# Reading side-chain swaps in a minibinder against phycocyanin

Target, a phycocyanin sequence from Gemmatimonadota: MDAVTPSAEGRAASRLLAQKTELAHAVTEAMYAERPELLERYGETGRARCLEDLHFTLEHLVPAVDLGDASMFAGYVRWLDALLRARGVPTRDVLRSLELVEREVRARFPDDEADAVAPYVRAGIEVVT

Starting minibinder, 63 residues: SEREEALREFEEYLEFARRVIERLERRIERSGGGASERERELLRYLEDLYPRMVEVYIDYAKQ

Predicted complex (target, then binder):
């Protein structure tokens, strides 16, 4: 532990870890609220998988932010996109989920911590666009 | 195929993640007793996460 003043990235990583389950639920709810047709397309099983994938996504975001290693998150997202496309999920759904992660973090975190997270989420967005 | 692409991307991601863990391990070992609790917590986190990533890969490769 840095004894005196953790960086904004360190604080953000700790908050991500503490809130990852809440964030995963919030993003899943937002996705299905703004696009109700996803439930018809993917079903309740698909929604549960979306939640699990978002939880896993947030678990990978934590170390990327904590280490300052955007390539770690980008690599995860590249794999996630390829996996989901092979399962019939279009890239635009992965892209939207990442946009919602950034939005929900902004809504919940102090501004300096949300600023610290944004470049890592954006690195993931860039590999799927 | 998309399946082959997904497996390739996952293998690349696993290799990258392993290298990150190894670098962190070496950093902590070189610090002796000086490594921060935060760095040790991160290593423990990654050591828990990595086997779960491998399990996901294995399950996908069997399909």
């Amino acid at each position: 532990m840095d004894a005196v003043t953790p960086s904004a990235e360190g604080r953000a990583a700790s908050r991500l870890l503490a809130q990852k389950t809440e964030l995963a639920h919030a993003v899943t709810e937002a996705m299905y609220a703004e696009r109700p047709e996803l439930l018809e397309r993917y079903g309740e099983t698909g929604r549960a998988r979306c939640l699990e994938d978002l939880h896993f996504t947030l678990e990978h975001l934590v170390p990327a932010v904590d280490l300052g290693d955007a390539s770690m998150f980008a690599g995860y997202v590249r794999w996630l996109d390829a996996l989901l496309r092979a399962r019939g999920v279009p890239t635009r759904d992965v892209l939207r989920s990442l946009e919602l992660v950034e939005r929900e973090v902004r809504a919940r975190f102090p501004d300096d911590e949300a600023d610290a997270v944004a470049p890592y989420v954006r690195a993931g967005i860039e590999v799927v666009t | 195929s998309e399946r082959e692409e997904a497996l390739r991307e996952f293998e690349e991601y696993l290799e990258f993640a392993r290298r990150v863990i190894e670098r962190l391990e070496r950093r902590i070992e070189r610090s002796g007793g000086g490594a921060s609790e935060r760095e040790r917590e991160l290593l423990r986190y990654l050591e828990d996460l990595y086997p779960r990533m491998v399990e996901v890969y294995i399950d996908y490769a069997k399909q």

The site is mostly helical. Binder helix 1 lies along the target from Ser71 to Ala86, passing Met72, Arg78 and Trp79. Helix 2 covers target Phe56, Glu59, His60, Pro63, Asp66 and Leu67. All structures and binding effects here come from computation rather than measurement. Each trial is compared with the parent sequence, meaning the best design up to that point.

## Trial 1: p.Met53His

The binder bearing p.Met53His is predicted to engage the target less tightly than the parent sequence does. Binder Met53 rests against target His60. Histidine hydrogen-bonds to that residue and also touches target Phe56 and Trp79, but binder Arg38, Tyr45 and Val56 each lose a contact. The rigid ring may fit at its neighbours' expense, and the swap is dropped.

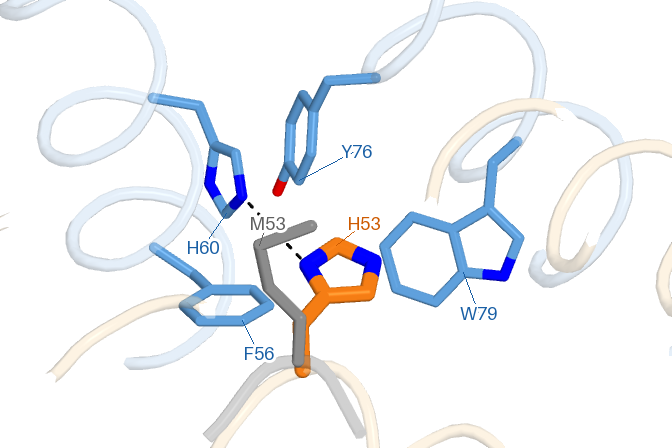
The p.Met53His swap, with the old side chain gray, the new one orange, and target Phe56, His60, Tyr76 and Trp79 blue. The close-ups each come from a single predicted structure, whose polar contacts are dashed; the text goes by what most predictions agree on, which may be fewer bonds.

## Trial 2: p.Leu46Thr/p.Met53Leu

With p.Leu46Thr/p.Met53Leu in place, the binder is expected to bind worse. The smaller, polar Thr46 only grazes target Pro63, where leucine sits snugly, and binder Leu53 trades target His60 for Phe56. Either change could be responsible, and neither is kept.

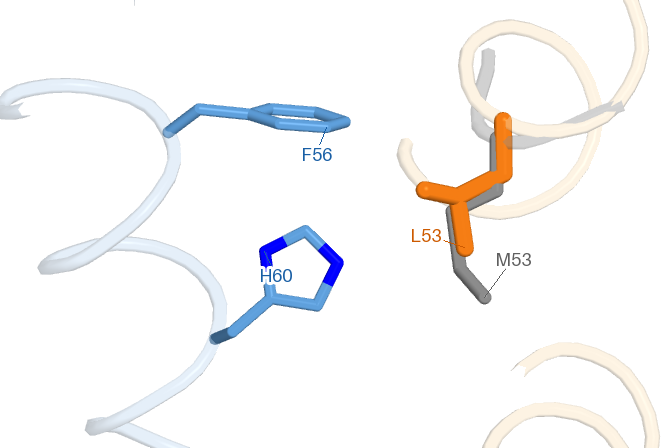
The p.Met53Leu swap beside target Phe56 and His60.

## Trial 3: p.Ser36Asp/p.Gln63His

When p.Ser36Asp/p.Gln63His is applied, modelled binding weakens. These binder loop positions give up faint contacts with target Asp2 and Arg87, respectively. Binder Arg38 also loses its hydrogen bonds to target Ser14 and the Gly10 backbone, so the cost may be indirect. The parent sequence stands.

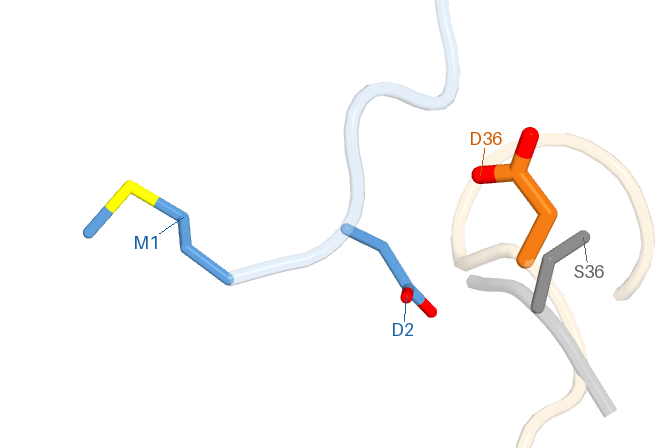
The p.Ser36Asp swap near target Met1 and Asp2.

## Trial 4: p.Tyr13Ile

The predicted effect of p.Tyr13Ile on affinity is strongly detrimental. Tyr13, on binder helix 1, lies against target His60, Gly75 and Tyr76 and hydrogen-bonds to His60. With isoleucine, the binder cannot be placed reliably. A short, branched side chain probably cannot cover the surface that a flat ring spans, so tyrosine stays.

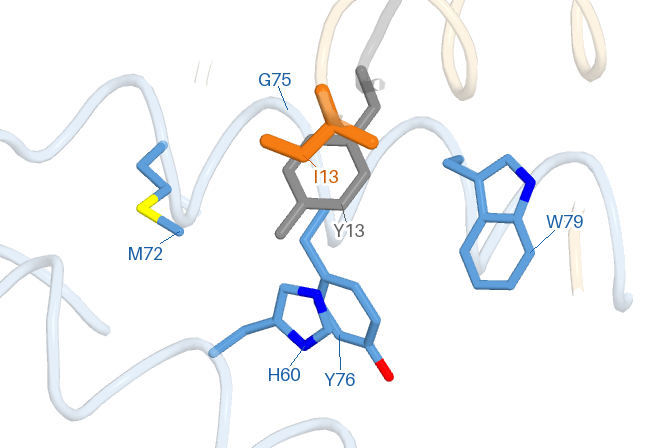
The p.Tyr13Ile swap among target His60, Met72, Gly75, Tyr76 and Trp79.

## Trial 5: p.Glu41Arg

For p.Glu41Arg, computed affinity is improved. Neither side chain at this helix 2 position touches the target steadily, so direct contacts don't explain the gain. Elsewhere, binder Tyr13 picks up target Met72, and binder Arg38 leaves target Gly10 and Ser14 to hydrogen-bond with the Asp66 backbone. A positive charge may suit that acidic neighbourhood. Arg41 joins the parent sequence.

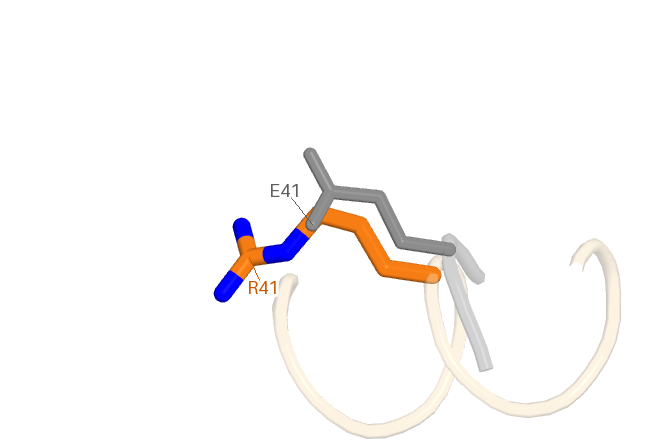
The p.Glu41Arg swap, with no target residue near enough to draw.

## Trial 6: p.Glu2Leu/p.Met53Asn

The binder bearing p.Glu2Leu/p.Met53Asn is predicted to engage the target more tightly than the parent sequence does. Binder Leu2 still touches target Ala86 but gives up glutamate's salt bridge to Arg85. Binder Asn53 replaces methionine's packing with a hydrogen bond to target His60, while binder Tyr13 loses its own bond to His60 and gains target Trp79. A compact amide may fit better than the earlier histidine, though neither swap can be credited alone. Both carry forward.

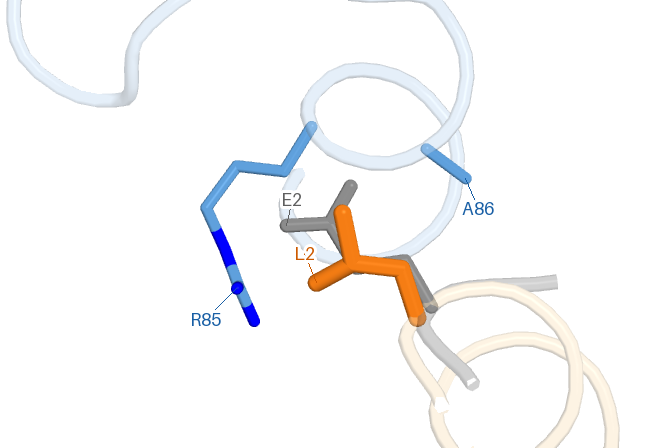
The p.Glu2Leu swap beside target Arg85 and Ala86.

## Trial 7: p.Phe10Val/p.Tyr13Asp

With p.Phe10Val/p.Tyr13Asp in place, the binder is expected to bind far worse. In the parent sequence both rings touch target Trp79, and binder Phe10 also reaches target Leu83. The variant has no dependable bound arrangement, so its contacts cannot be read. Lost aromatic packing is a plausible cause, and the pair is discarded.

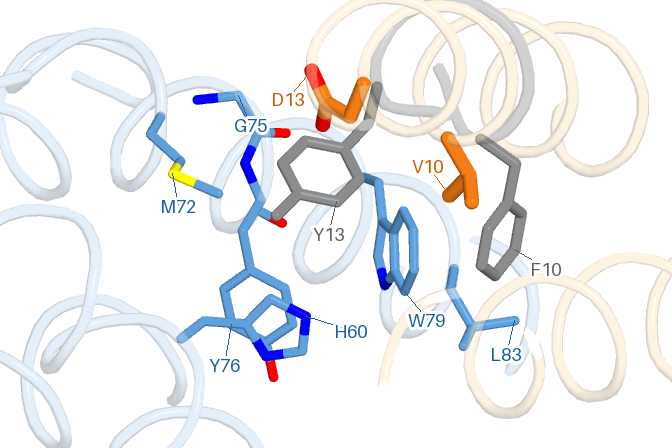
The p.Phe10Val/p.Tyr13Asp variant laid onto the parent's pose, with target His60, Met72, Gly75, Tyr76, Trp79 and Leu83.

## Trial 8: p.Arg52Asp

When p.Arg52Asp is applied, modelled binding weakens sharply. Arg52, on binder helix 2, leans on target Phe56 and forms a salt bridge with Glu59. Aspartate holds neither contact, and its negative charge probably repels the former partner. Arginine is retained.

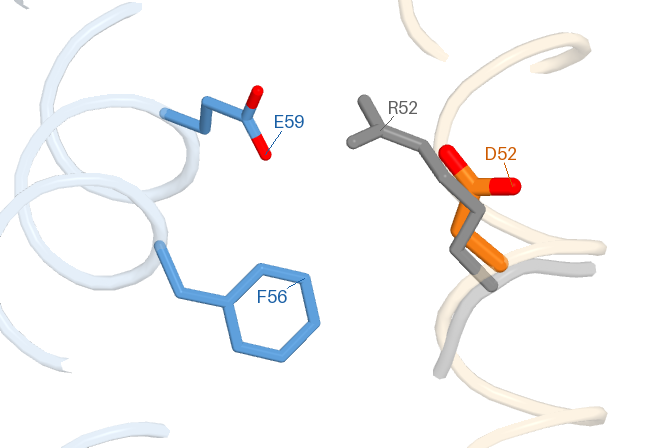
The p.Arg52Asp swap facing target Phe56 and Glu59.

## Trial 9: p.Glu9Asp/p.Leu42Lys

The predicted effect of p.Glu9Asp/p.Leu42Lys on affinity is detrimental. Shortening binder Glu9 breaks its salt bridge to target Arg78. Binder Lys42 finds a new one with target Asp69 but abandons leucine's packing against Pro63 and Asp66, and binder Phe16 lifts off target Ser71 and Met72. The new charge pair apparently cannot offset these losses, and both swaps are dropped.

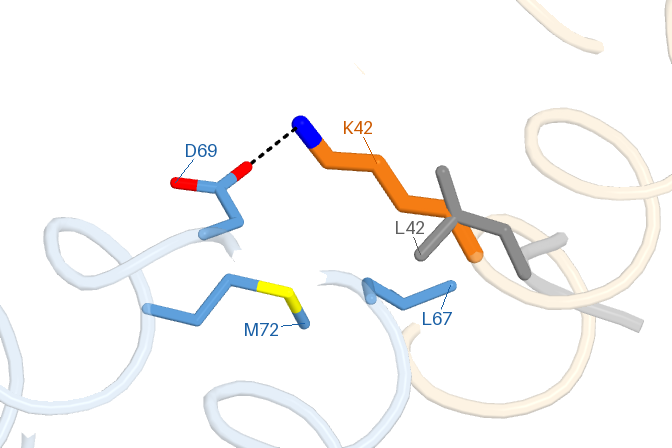
The p.Leu42Lys swap with target Leu67, Asp69 and Met72, the old binder laid onto the new pose.

## Trial 10: p.Leu46Asn

For p.Leu46Asn, computed affinity is severely compromised. Binder Leu46 now sits against both target Pro63 and Met72, whereas asparagine only brushes them. The side chains have similar shapes, which suggests that this patch needs a nonpolar partner. Leucine stays.

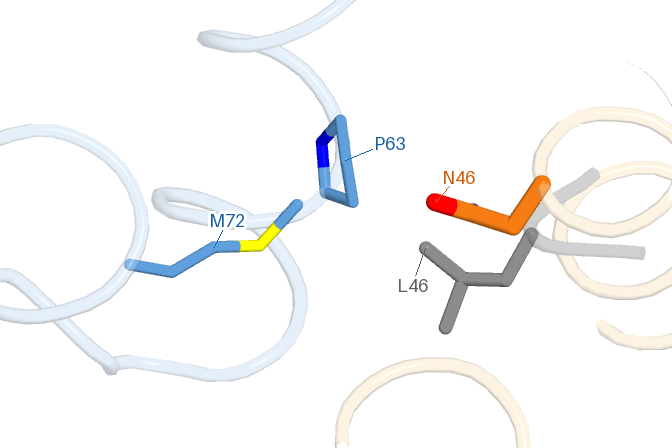
The p.Leu46Asn swap next to target Pro63 and Met72.

## Trial 11: p.Glu37Tyr/p.Leu46Val

The binder bearing p.Glu37Tyr/p.Leu46Val is predicted to engage the target far less tightly than the parent sequence does. Binder position 37 has no lasting contact before or after, while Val46 keeps target Pro63 but loses Met72. Reach may therefore matter along with hydrophobicity, although Tyr37 could share the blame. Neither swap is kept.

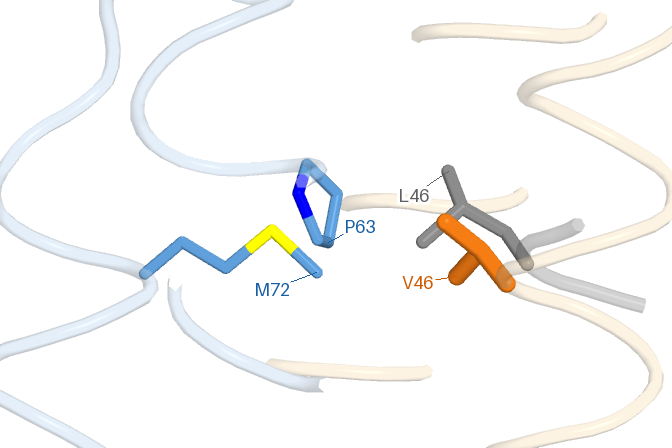
The p.Leu46Val swap next to target Pro63 and Met72.

## Trial 12: p.Tyr13Asp/p.Glu37Gln

With p.Tyr13Asp/p.Glu37Gln in place, the binder is expected to bind much worse. Binder Asp13 hydrogen-bonds to target Trp79 and the Tyr76 backbone but loses the ring's packing against His60 and Tyr76. Binder position 37 remains unengaged. The new bonds probably cannot pay for partly burying a charge and removing a ring, so the parent sequence stands.

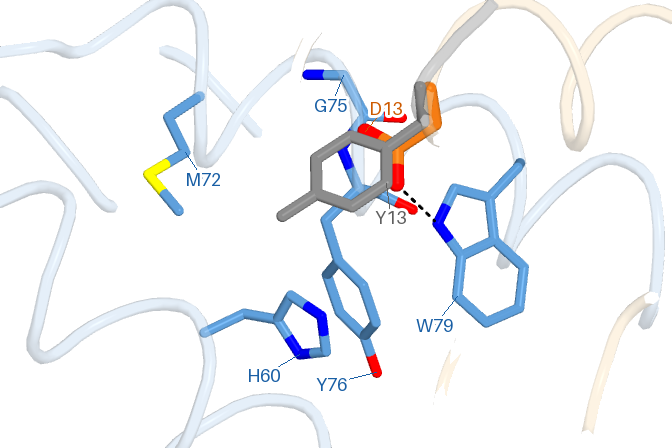
The p.Tyr13Asp swap among target His60, Met72, Gly75, Tyr76 and Trp79.

## Trial 13: p.Glu9Asp

When p.Glu9Asp is applied alone, modelled binding weakens. Binder Asp9 still touches target Arg78 and Trp79, but the Arg78 salt bridge and the Ala82 contact disappear. Since the charge is unchanged, glutamate's extra methylene seems to supply the necessary reach. Glu9 is retained.

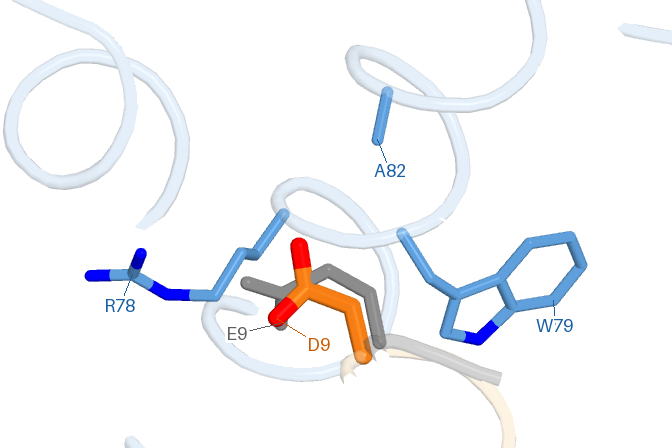
The p.Glu9Asp swap with target Arg78, Trp79 and Ala82.

## Trial 14: p.Tyr13Ala

The predicted effect of p.Tyr13Ala on affinity is strongly detrimental. Alanine removes the binder ring that spans target His60, Gly75, Tyr76 and Trp79, and no trustworthy placement emerges. Because it adds neither charge nor branching, the missing ring itself is the likely problem. The swap is discarded.

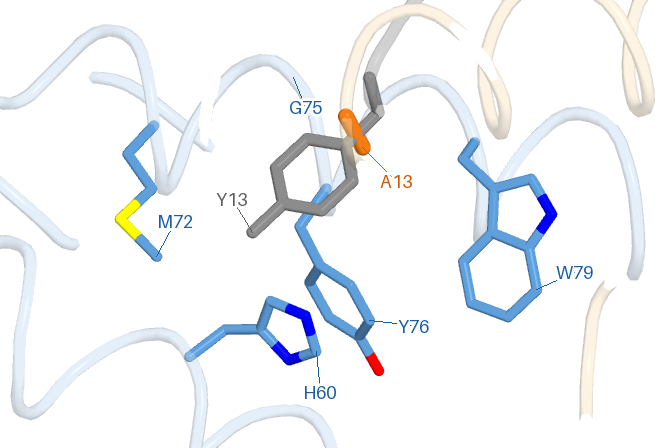
The p.Tyr13Ala swap among target His60, Met72, Gly75, Tyr76 and Trp79.

## Trial 15: p.Phe10Ser/p.Asp48Ser

For p.Phe10Ser/p.Asp48Ser, computed affinity is improved. Binder Ser10 loses phenylalanine's contact with target Leu83 but still touches Trp79 and now hydrogen-bonds to it. Binder Ala6, Val20 and Tyr60 gain target Leu83, Met72 and Ala86, respectively, while other contacts lapse, including that of binder Tyr13 with target His60. Binder position 48 makes no steady contact either way. The gain could reflect repacking, the new bond or the removed charge, and both swaps enter the parent sequence.

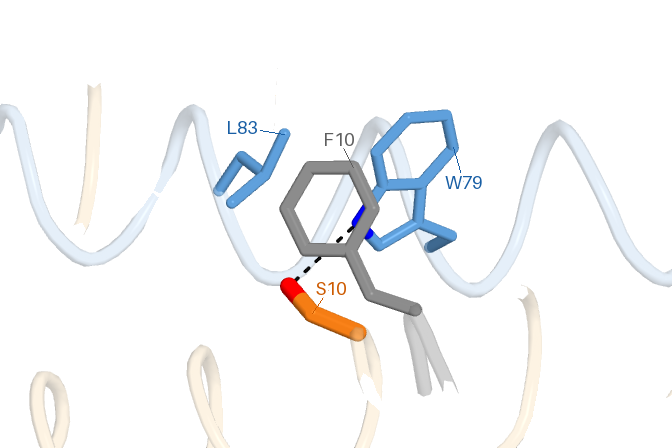
The p.Phe10Ser swap beside target Trp79 and Leu83.

## Trial 16: p.Leu7Ile/p.Glu15Ala

The binder bearing p.Leu7Ile/p.Glu15Ala is predicted to engage the target about as tightly as the parent sequence does. Neither helix 1 position holds a target contact before or after, which fits the result, although binder Leu46 slips off target Met72. The swaps are not adopted.

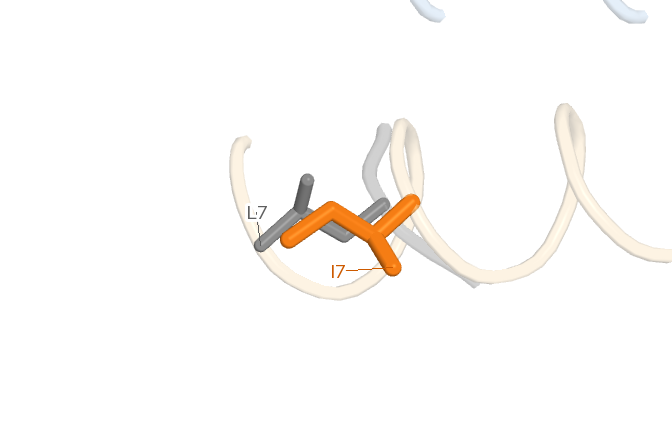
The p.Leu7Ile swap, with no target residue near enough to draw.

## Trial 17: p.Tyr45Ile/p.Arg52Lys

With p.Tyr45Ile/p.Arg52Lys in place, the binder is expected to bind far worse. Binder Tyr45 nestles against target Leu17, Val62 and Pro63 and hydrogen-bonds to the Glu59 backbone, while isoleucine merely skims them. Binder Lys52 preserves the salt bridge to target Glu59 but loses Phe56. The missing tyrosine looks like the larger cost, but the swaps are not tested separately. Both are dropped.

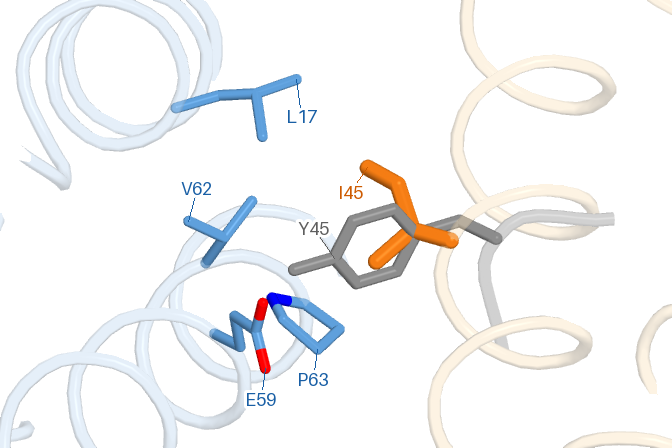
The p.Tyr45Ile swap with target Leu17, Glu59, Val62 and Pro63.

## The best design and what this target wants

The best design comes from trial 15, carries p.Glu2Leu/p.Phe10Ser/p.Glu41Arg/p.Asp48Ser/p.Met53Asn, and is predicted to bind far better than the start, with a confidently modelled interface.

Final sequence: SLREEALRESEEYLEFARRVIERLERRIERSGGGASERERRLLRYLESLYPRNVEVYIDYAKQ

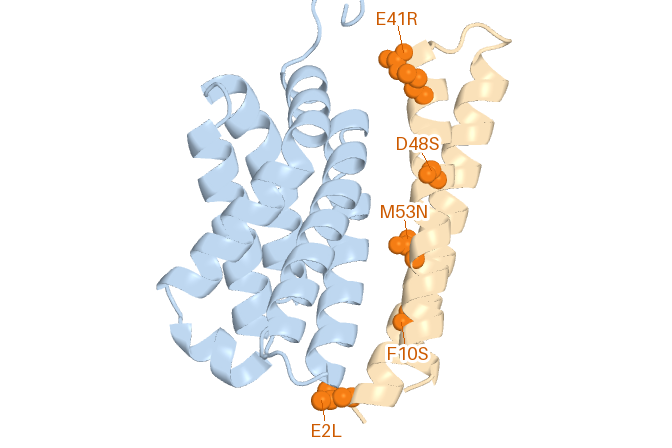
The final complex, with the target pale blue, the binder pale orange and side chains that differ from the start as orange spheres.

The predictions favor a binder with tyrosine at 13 over target Gly75, Tyr76 and Trp79, leucine at 46 against target Pro63 and Met72, and probably tyrosine at 45 by target Leu17 and Val62. Around that core they favor long charged side chains, with binder Arg52 meeting target Glu59 and binder Glu9 meeting target Arg78. Arginine is also preferred to glutamate at binder position 41, even without direct contact. Small polar residues appear to suit binder positions 10 and 53, hydrogen-bonding to target Trp79 and His60, though each is tested only alongside another swap.

They argue against shrinking binder Tyr13, making Leu46 shorter or polar, shortening Glu9 or reversing the charge of Arg52. They also discourage judging a swap by a new hydrogen bond or salt bridge alone, since binder His53, Lys42 and Asp13 each make one in a variant with weaker predicted binding.